Researcher: The target is a YolD-like family protein from Bacillaceae: MAIRDRGKIKWAAAYLQPEQAKMQRDLWLDTERIRKPIIDEHQAEEFDLRIIYSMEYNHSVKLTVWDDGFIHDINGRVHYVDPITHKLHIEVKPGEFERVAFDSVVGVKVVD

The starting binder is a nanobody, numbered sequentially along its chain: QVQLVESGGALVQPGGSLRLSCAASGFTGLFAASRWYRQAPGKEREWVAGINFLFGRTSYEDSVKGRFTISRDDARNTVYLQMNSLKPEDTAVYYCAKVAPEGPDEKYIYWGQGTQVTVSS

Backbone model:
Amino acid sequence: MAIRDRGKIKWAAAYLQPEQAKMQRDLWLDTERIRKPIIDEHQAEEFDLRIIYSMEYNHSVKLTVWDDGFIHDINGRVHYVDPITHKLHIEVKPGEFERVAFDSVVGVKVVD
Amino acid sequence: QVQLVESGGALVQPGGSLRLSCAASGFTGLFAASRWYRQAPGKEREWVAGINFLFGRTSYEDSVKGRFTISRDDARNTVYLQMNSLKPEDTAVYYCAKVAPEGPDEKYIYWGQGTQVTVSS
Repeated sequence: MAIRDRGKIKWAAAYLQPEQAKMQRDLWLDTERIRKPIIDEHQAEEFDLRIIYSMEYNHSVKLTVWDDGFIHDINGRVHYVDPITHKLHIEVKPGEFERVAFDSVVGVKVVD
Repeated sequence: QVQLVESGGALVQPGGSLRLSCAASGFTGLFAASRWYRQAPGKEREWVAGINFLFGRTSYEDSVKGRFTISRDDARNTVYLQMNSLKPEDTAVYYCAKVAPEGPDEKYIYWGQGTQVTVSS
């Protein structure tokens, strides 16, 4: 991860032991964390509708995923919805799958 | 073609319990949500409970929280409403509704014909 210069990095890079450097990175990451977006029932229904539609018509989706304070996107086709493990299996490249927990999804967009 | 059939409505005494069922047939896709509504005589139809299909999130109208539980059996394509501690105010025709996509931002709602629940001594 690239470290931004807020005045803290210059002194940390020069004088820290490995454990102290890790602690400085962890403190910086804590300042950038966000709370998990709250998904109400209307949004949850919209997400379900979009996922089901994309599976029926074989469209790709862009999933917005929250993981431990950070947002990232996963793009691909929904291959399988696993009701036992509560995960979506997303084909991100031909034959390559990512498993995404239902509870981590905070956005869904159908991509034509 | 798509048919929702509610069952389980009955006459029951106050404090009693009933389980309503809603079975779907003739639908080849997936439903995104199932919901229960009720309509008492002389009143408008009101939402009671809902379950989102993929993620199983449940929600309830305030007057039924703690007494009613919505659940589903995906293998039977059936949704249930367990109603405990029934009150005379719960007397109504209970309707099942299921939501399906018709486009990327469009939906269609299927309705059942209803099942009568009567709570009286």

All structures and binding outcomes here are computed rather than measured.

Tighter or looser binding after A100→L and P104→I in the binder's CDR3?

Modeller: Looser, by prediction, so the starting design remains the incumbent. Position 100 only grazes target L49 with either side chain, and I104 rests on target Y53 as the proline does. These contacts don't explain the loss, though removing proline may loosen the loop.

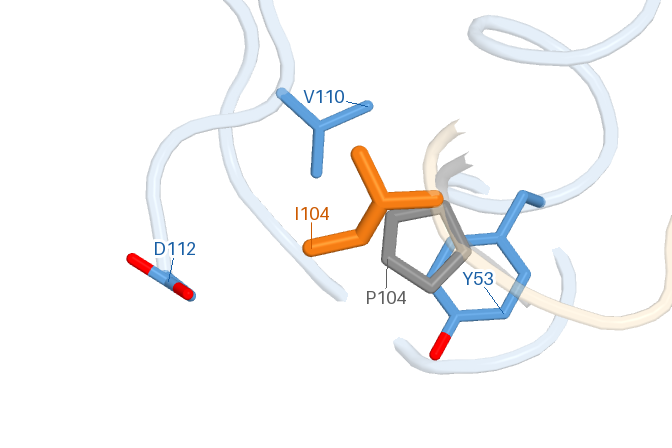
Binder P104→I near target Y53, V110 and D112, with the old side chain gray, the new one orange and target residues blue. Throughout, dashed lines are the polar contacts of just the one model drawn; some don't hold up in repeat predictions, and the text doesn't count them.

Researcher: Rate N52→T with S59→K, both in CDR2, as positive, negative, or null for affinity.

Modeller: Null, most likely, in the prediction. T52 settles against target A44 and E45, which the asparagine only brushes. K59 replaces serine's hydrogen bond to target E41 with a salt bridge. The closer contacts bring no net gain, and the incumbent stays.

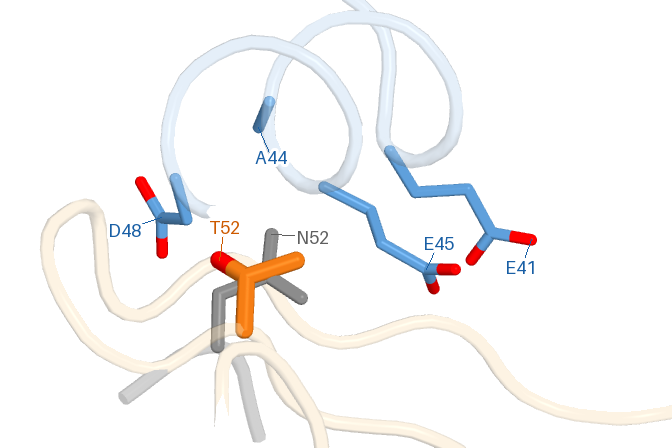
Binder N52→T beside target E41, A44, E45 and D48.

Researcher: Predict the consequence of A32→L in CDR1 for target engagement.

Modeller: Probably no change in modelled engagement. Alanine lies against target D48 and L49, whereas leucine meets L49 and I52. The pose shifts: binder F55 gains target V81 and H86, while binder P101 and K107 lose target L49. The trades may cancel, and alanine stays.

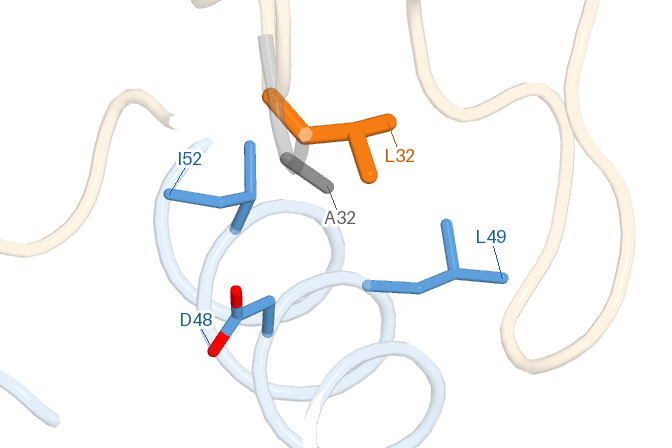
Binder A32→L with target D48, L49 and I52.

Researcher: Do A32→M in CDR1 and P101→Y in CDR3 leave affinity intact?

Modeller: No, predicted affinity drops sharply. In the incumbent, A32 touches target D48 and L49, and P101 nestles against target L49, I52 and Y53. The variant cannot be placed reliably. Larger side chains may crowd this helix, but neither change can be blamed alone.

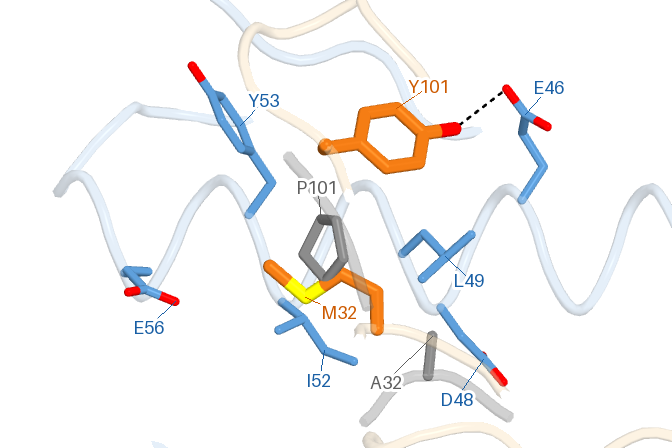
Binder P101→Y and A32→M with target D48, L49, I52 and Y53.

Researcher: Do L30→K in CDR1 and F55→L in CDR2 strengthen the binder's hold?

Modeller: Yes, they strengthen predicted binding, and this variant becomes the incumbent. K30 only skims target I52 and E56, where leucine sits against I52. Position 55 keeps target F102 and exchanges D48 for H86, while binder R57 gains a salt bridge to target D103. Added positive charge may suit this acidic surface, though the changes aren't separated.

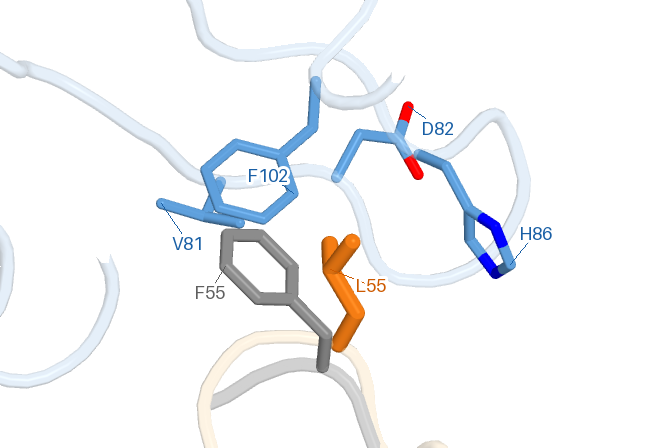
Binder F55→L near target V81, H86 and F102, with the old binder laid onto the new pose.

Researcher: Tighter or looser after P104→L in CDR3?

Modeller: Looser, as modelled. The incumbent's proline lies against target Y53 and V110, but leucine finds no lasting partner, and binder P101 also loses target Y53. Proline's rigid ring probably helps present this part of the loop to the tyrosine.

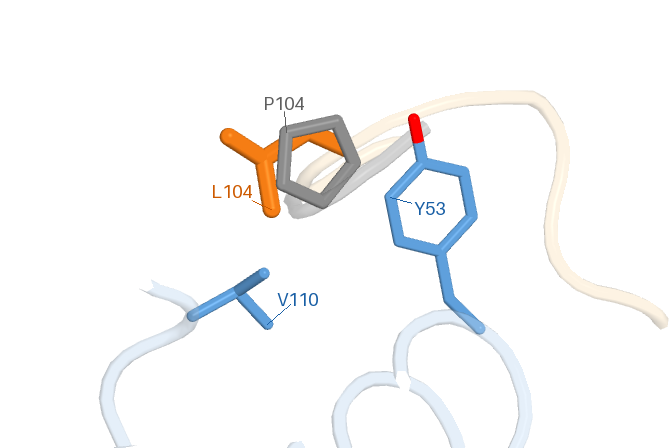
Binder P104→L beside target Y53 and V110.

Researcher: Rate R57→Q in CDR2 with K107→D in CDR3: positive, negative, or null?

Modeller: Negative, most likely, for predicted affinity. Neutral Q57 loses the salt bridge to target D103. D107 stays against target L49 but pairs with target R50 instead of E45. That new pairing may not repay the loss of positive charge facing an acidic site.

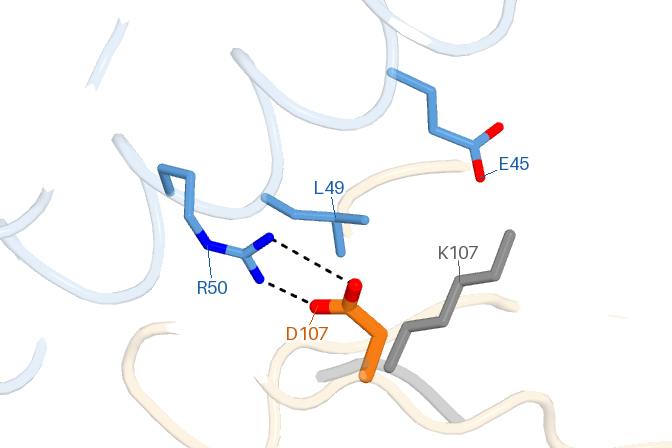
Binder K107→D with target E45, L49 and R50.

Researcher: Predict what S34→A in CDR1 and G103→P in CDR3 do to engagement.

Modeller: Probably much weaker engagement, with no dependable binding arrangement predicted. In the incumbent, S34 has no stable target contact and G103 merely grazes target Y53, so contacts explain little. Proline may forbid a backbone shape that glycine allows, or serine may matter within the nanobody.

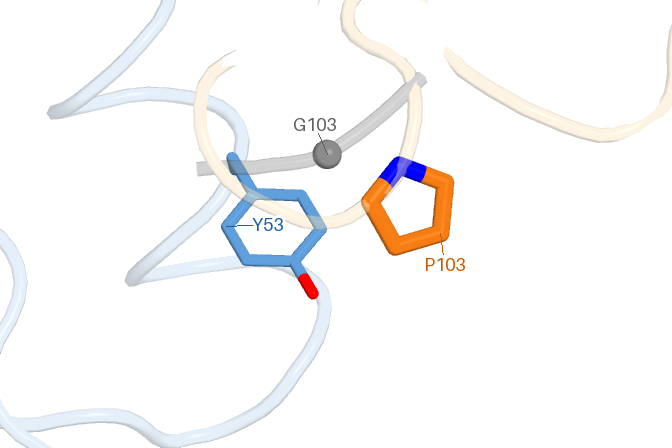
Binder G103→P near target Y53.

Researcher: Does L54→G in CDR2 leave affinity intact?

Modeller: No, computed affinity falls steeply. Leucine reaches across target D48 into a hydrophobic patch formed by I51, I52, V81 and F102. Glycine offers only a backbone hydrogen bond to target D48, and binder R57 loses its salt bridge. Leaving that patch unfilled is the likely cost.

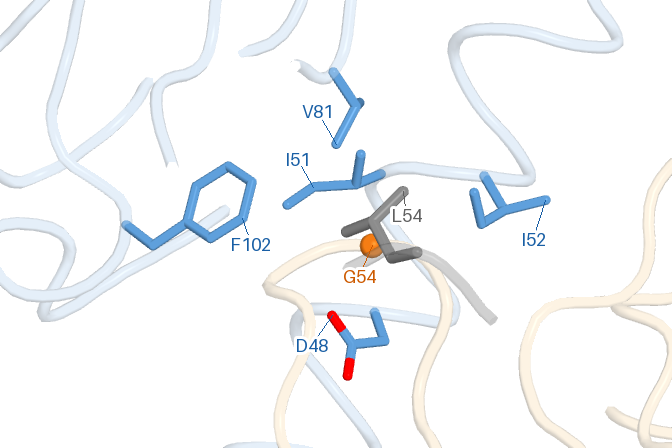
Binder L54→G with target D48, I51, I52, V81 and F102.

Researcher: Do L55→R and R57→L in CDR2 strengthen the hold on the target?

Modeller: Yes, modelled binding strengthens, and both enter the incumbent. R55 gives up target H86, keeps F102 and forms a salt bridge with D48. L57 loses the bridge to target D103 and has no steady partner. Arginine may be better placed at 55, where both its hydrocarbon stem and its charged tip can contribute.

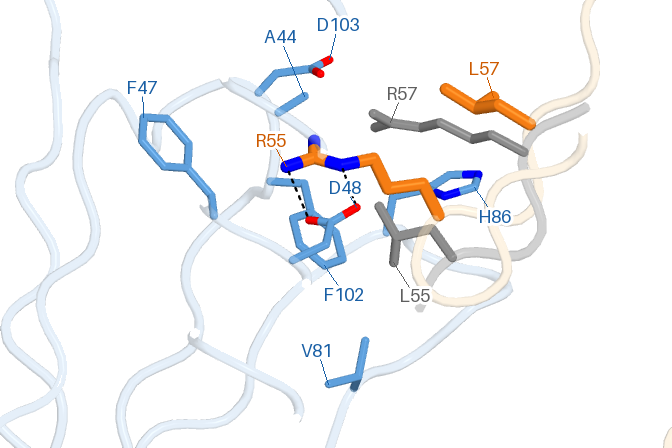
Binder L55→R and R57→L near target D48, H86, F102 and D103.

Researcher: Tighter or looser binding with P101→M in CDR3?

Modeller: Far looser, the prediction says. Proline fits against target L49, I52 and Y53, while the methionine variant has no trustworthy placement. Since methionine is also hydrophobic, proline's compact shape or backbone constraint seems to matter, which would fit the earlier tyrosine variant too.

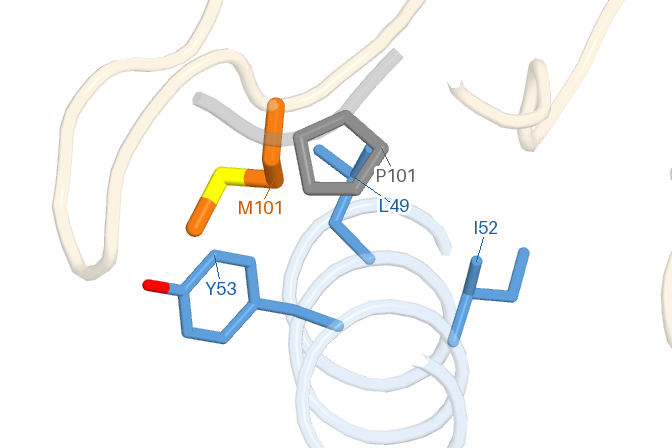
Binder P101→M with target L49, I52 and Y53.

Researcher: Is R55→M in CDR2 positive, negative, or null for affinity?

Modeller: Most likely negative, as computed. Methionine keeps target F102 and reaches A44, but has a backbone hydrogen bond to target D48 in place of the salt bridge. This isolated change suggests that arginine's polar, charged end adds something a long nonpolar chain cannot.

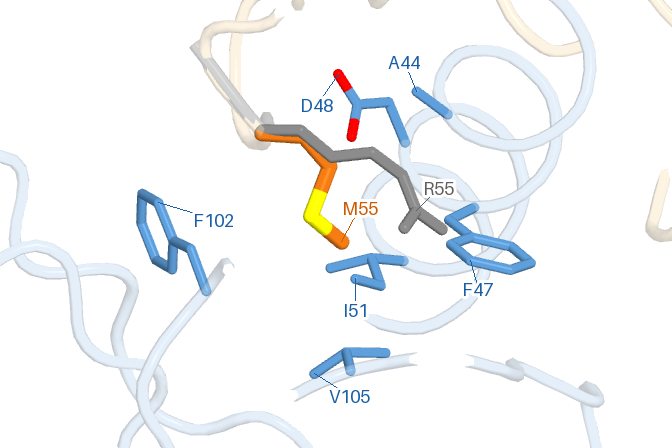
Binder R55→M near target A44, D48 and F102, with the old binder laid onto the new pose.

Researcher: Predict the consequence of R35→I in CDR1.

Modeller: Much weaker engagement is expected. The incumbent's R35 forms a salt bridge with target E45. Short, uncharged isoleucine cannot do that, and no convincing complex emerges, so this charge pair probably helps anchor the binder.

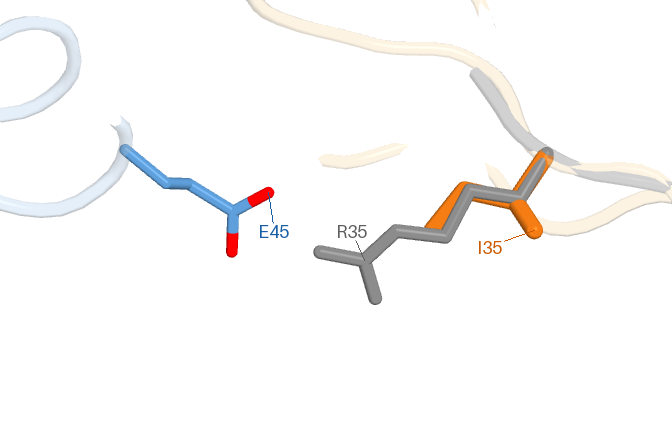
Binder R35→I near target E45, with the variant laid onto the earlier design's pose.

Researcher: Does N52→T alone in CDR2 leave affinity intact?

Modeller: No, predicted affinity actually increases, making this the incumbent. Asparagine's hydrogen bond to target D48 gives way to threonine's contact with target E41, A44 and E45. Binder K30, A32 and A33 also gain contacts along that helix, although R55 loses its salt bridge. The small, branched side chain seems to seat the binder better. Its earlier neutral showing could reflect the accompanying S59→K or the different surrounding residues.

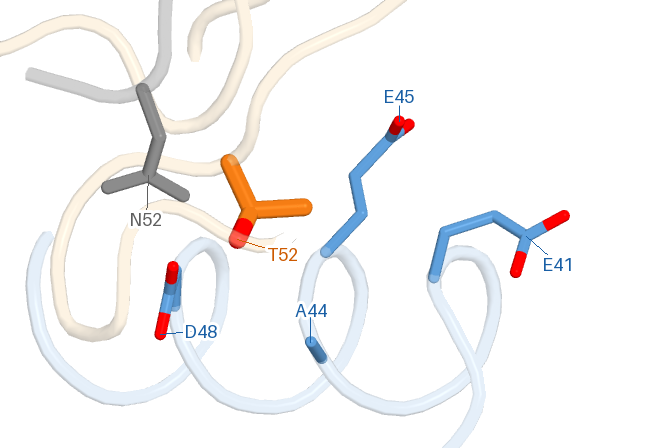
Binder N52→T with target E41, A44, E45 and D48.

Researcher: Do A33→K in CDR1 and L54→R in CDR2 strengthen the binder's grip?

Modeller: No, predicted binding gets far weaker. K33 turns alanine's contact with target E45 into a salt bridge, but binder R35 loses its own bridge there. R54 pairs with target D48 while surrendering leucine's contacts with target V81 and L88. The new charges apparently displace more useful interactions.

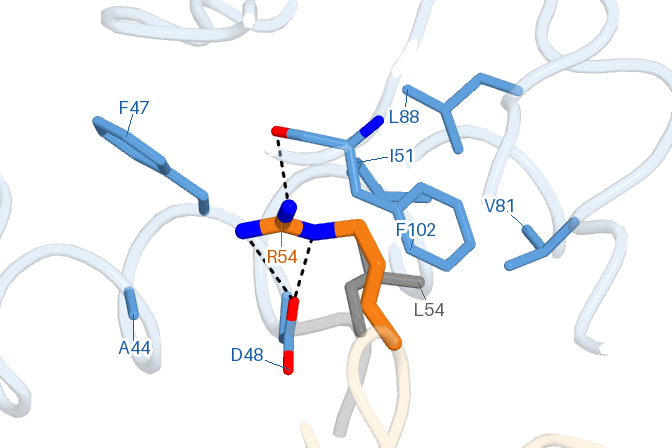
Binder L54→R with target D48, V81, L88 and F102.

Researcher: Tighter or looser after F53→R and R55→F in CDR2?

Modeller: Much looser, by prediction. R53 keeps the backbone hydrogen bond to target D48 but lacks the ring's contact with target D48 and I52. F55 touches target F47 and F102 but cannot make arginine's hydrogen bonds to the target backbone at F102 and V105. The swap preserves net charge, so placement appears to matter.

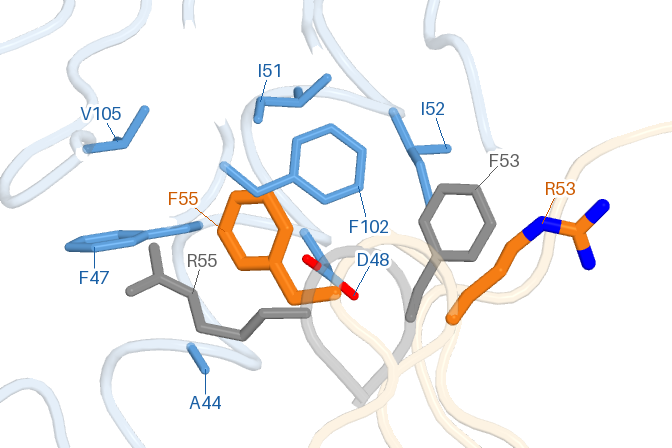
Binder R55→F and F53→R near target F47, D48, I52, F102 and V105.

Researcher: Rate K30→S in CDR1 with G103→Y in CDR3 for affinity.

Modeller: Null, most likely, as modelled, so the incumbent stays. Serine touches target I52 as lysine does, and tyrosine, like glycine, only brushes target Y53. Unless the effects cancel, position 30 doesn't need a charge and position 103 doesn't need glycine.

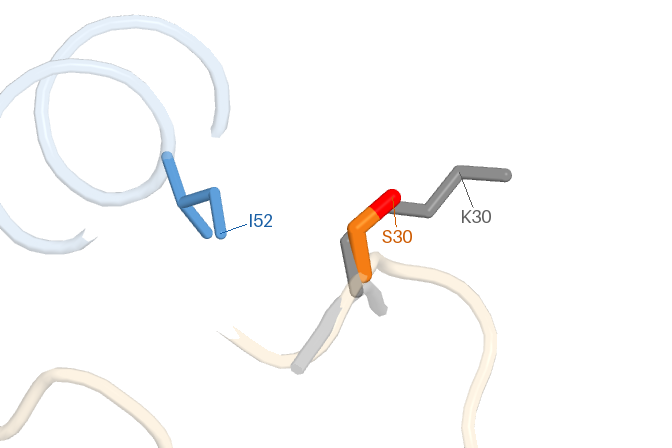
Binder K30→S beside target I52.

Researcher: Which design is best overall?

Modeller: The incumbent, carrying L30→K, N52→T, F55→R and R57→L, is predicted to bind far better than the start, with a confidently modelled interface: QVQLVESGGALVQPGGSLRLSCAASGFTGKFAASRWYRQAPGKEREWVAGITFLRGLTSYEDSVKGRFTISRDDARNTVYLQMNSLKPEDTAVYYCAKVAPEGPDEKYIYWGQGTQVTVSS

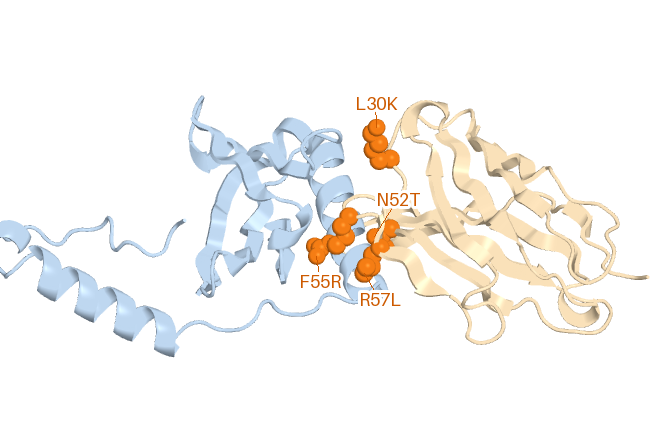
The whole final complex, with the target pale blue, the binder pale orange and side chains that differ from the start as orange spheres.

Researcher: What does this target want from a binder?

Modeller: The predictions favor a close fit along the target helix from E41 to Y53. At its acidic end, they favor positive side chains at binder R35 and, less certainly, K107, both paired with target E45, and a compact threonine at binder position 52.

In CDR2, they favor hydrophobic L54 against target V81, L88 and F102. Beside it, aromatic F53 covers target I52, and R55 offers a long side chain that can donate hydrogen bonds to the target backbone. In CDR3, they favor P101 against target L49, I52 and Y53, with P104 also on that tyrosine. Binder positions 30, 32 and 59 appear more tolerant.

The predictions argue against replacing either proline, removing the charge at binder position 35, emptying or charging position 54, or making position 55 nonpolar. Proline at binder position 103 is also suspect, though it appears only in a paired change. An added salt bridge is no assurance of better predicted binding, especially when it costs hydrophobic contact or an existing charge pair.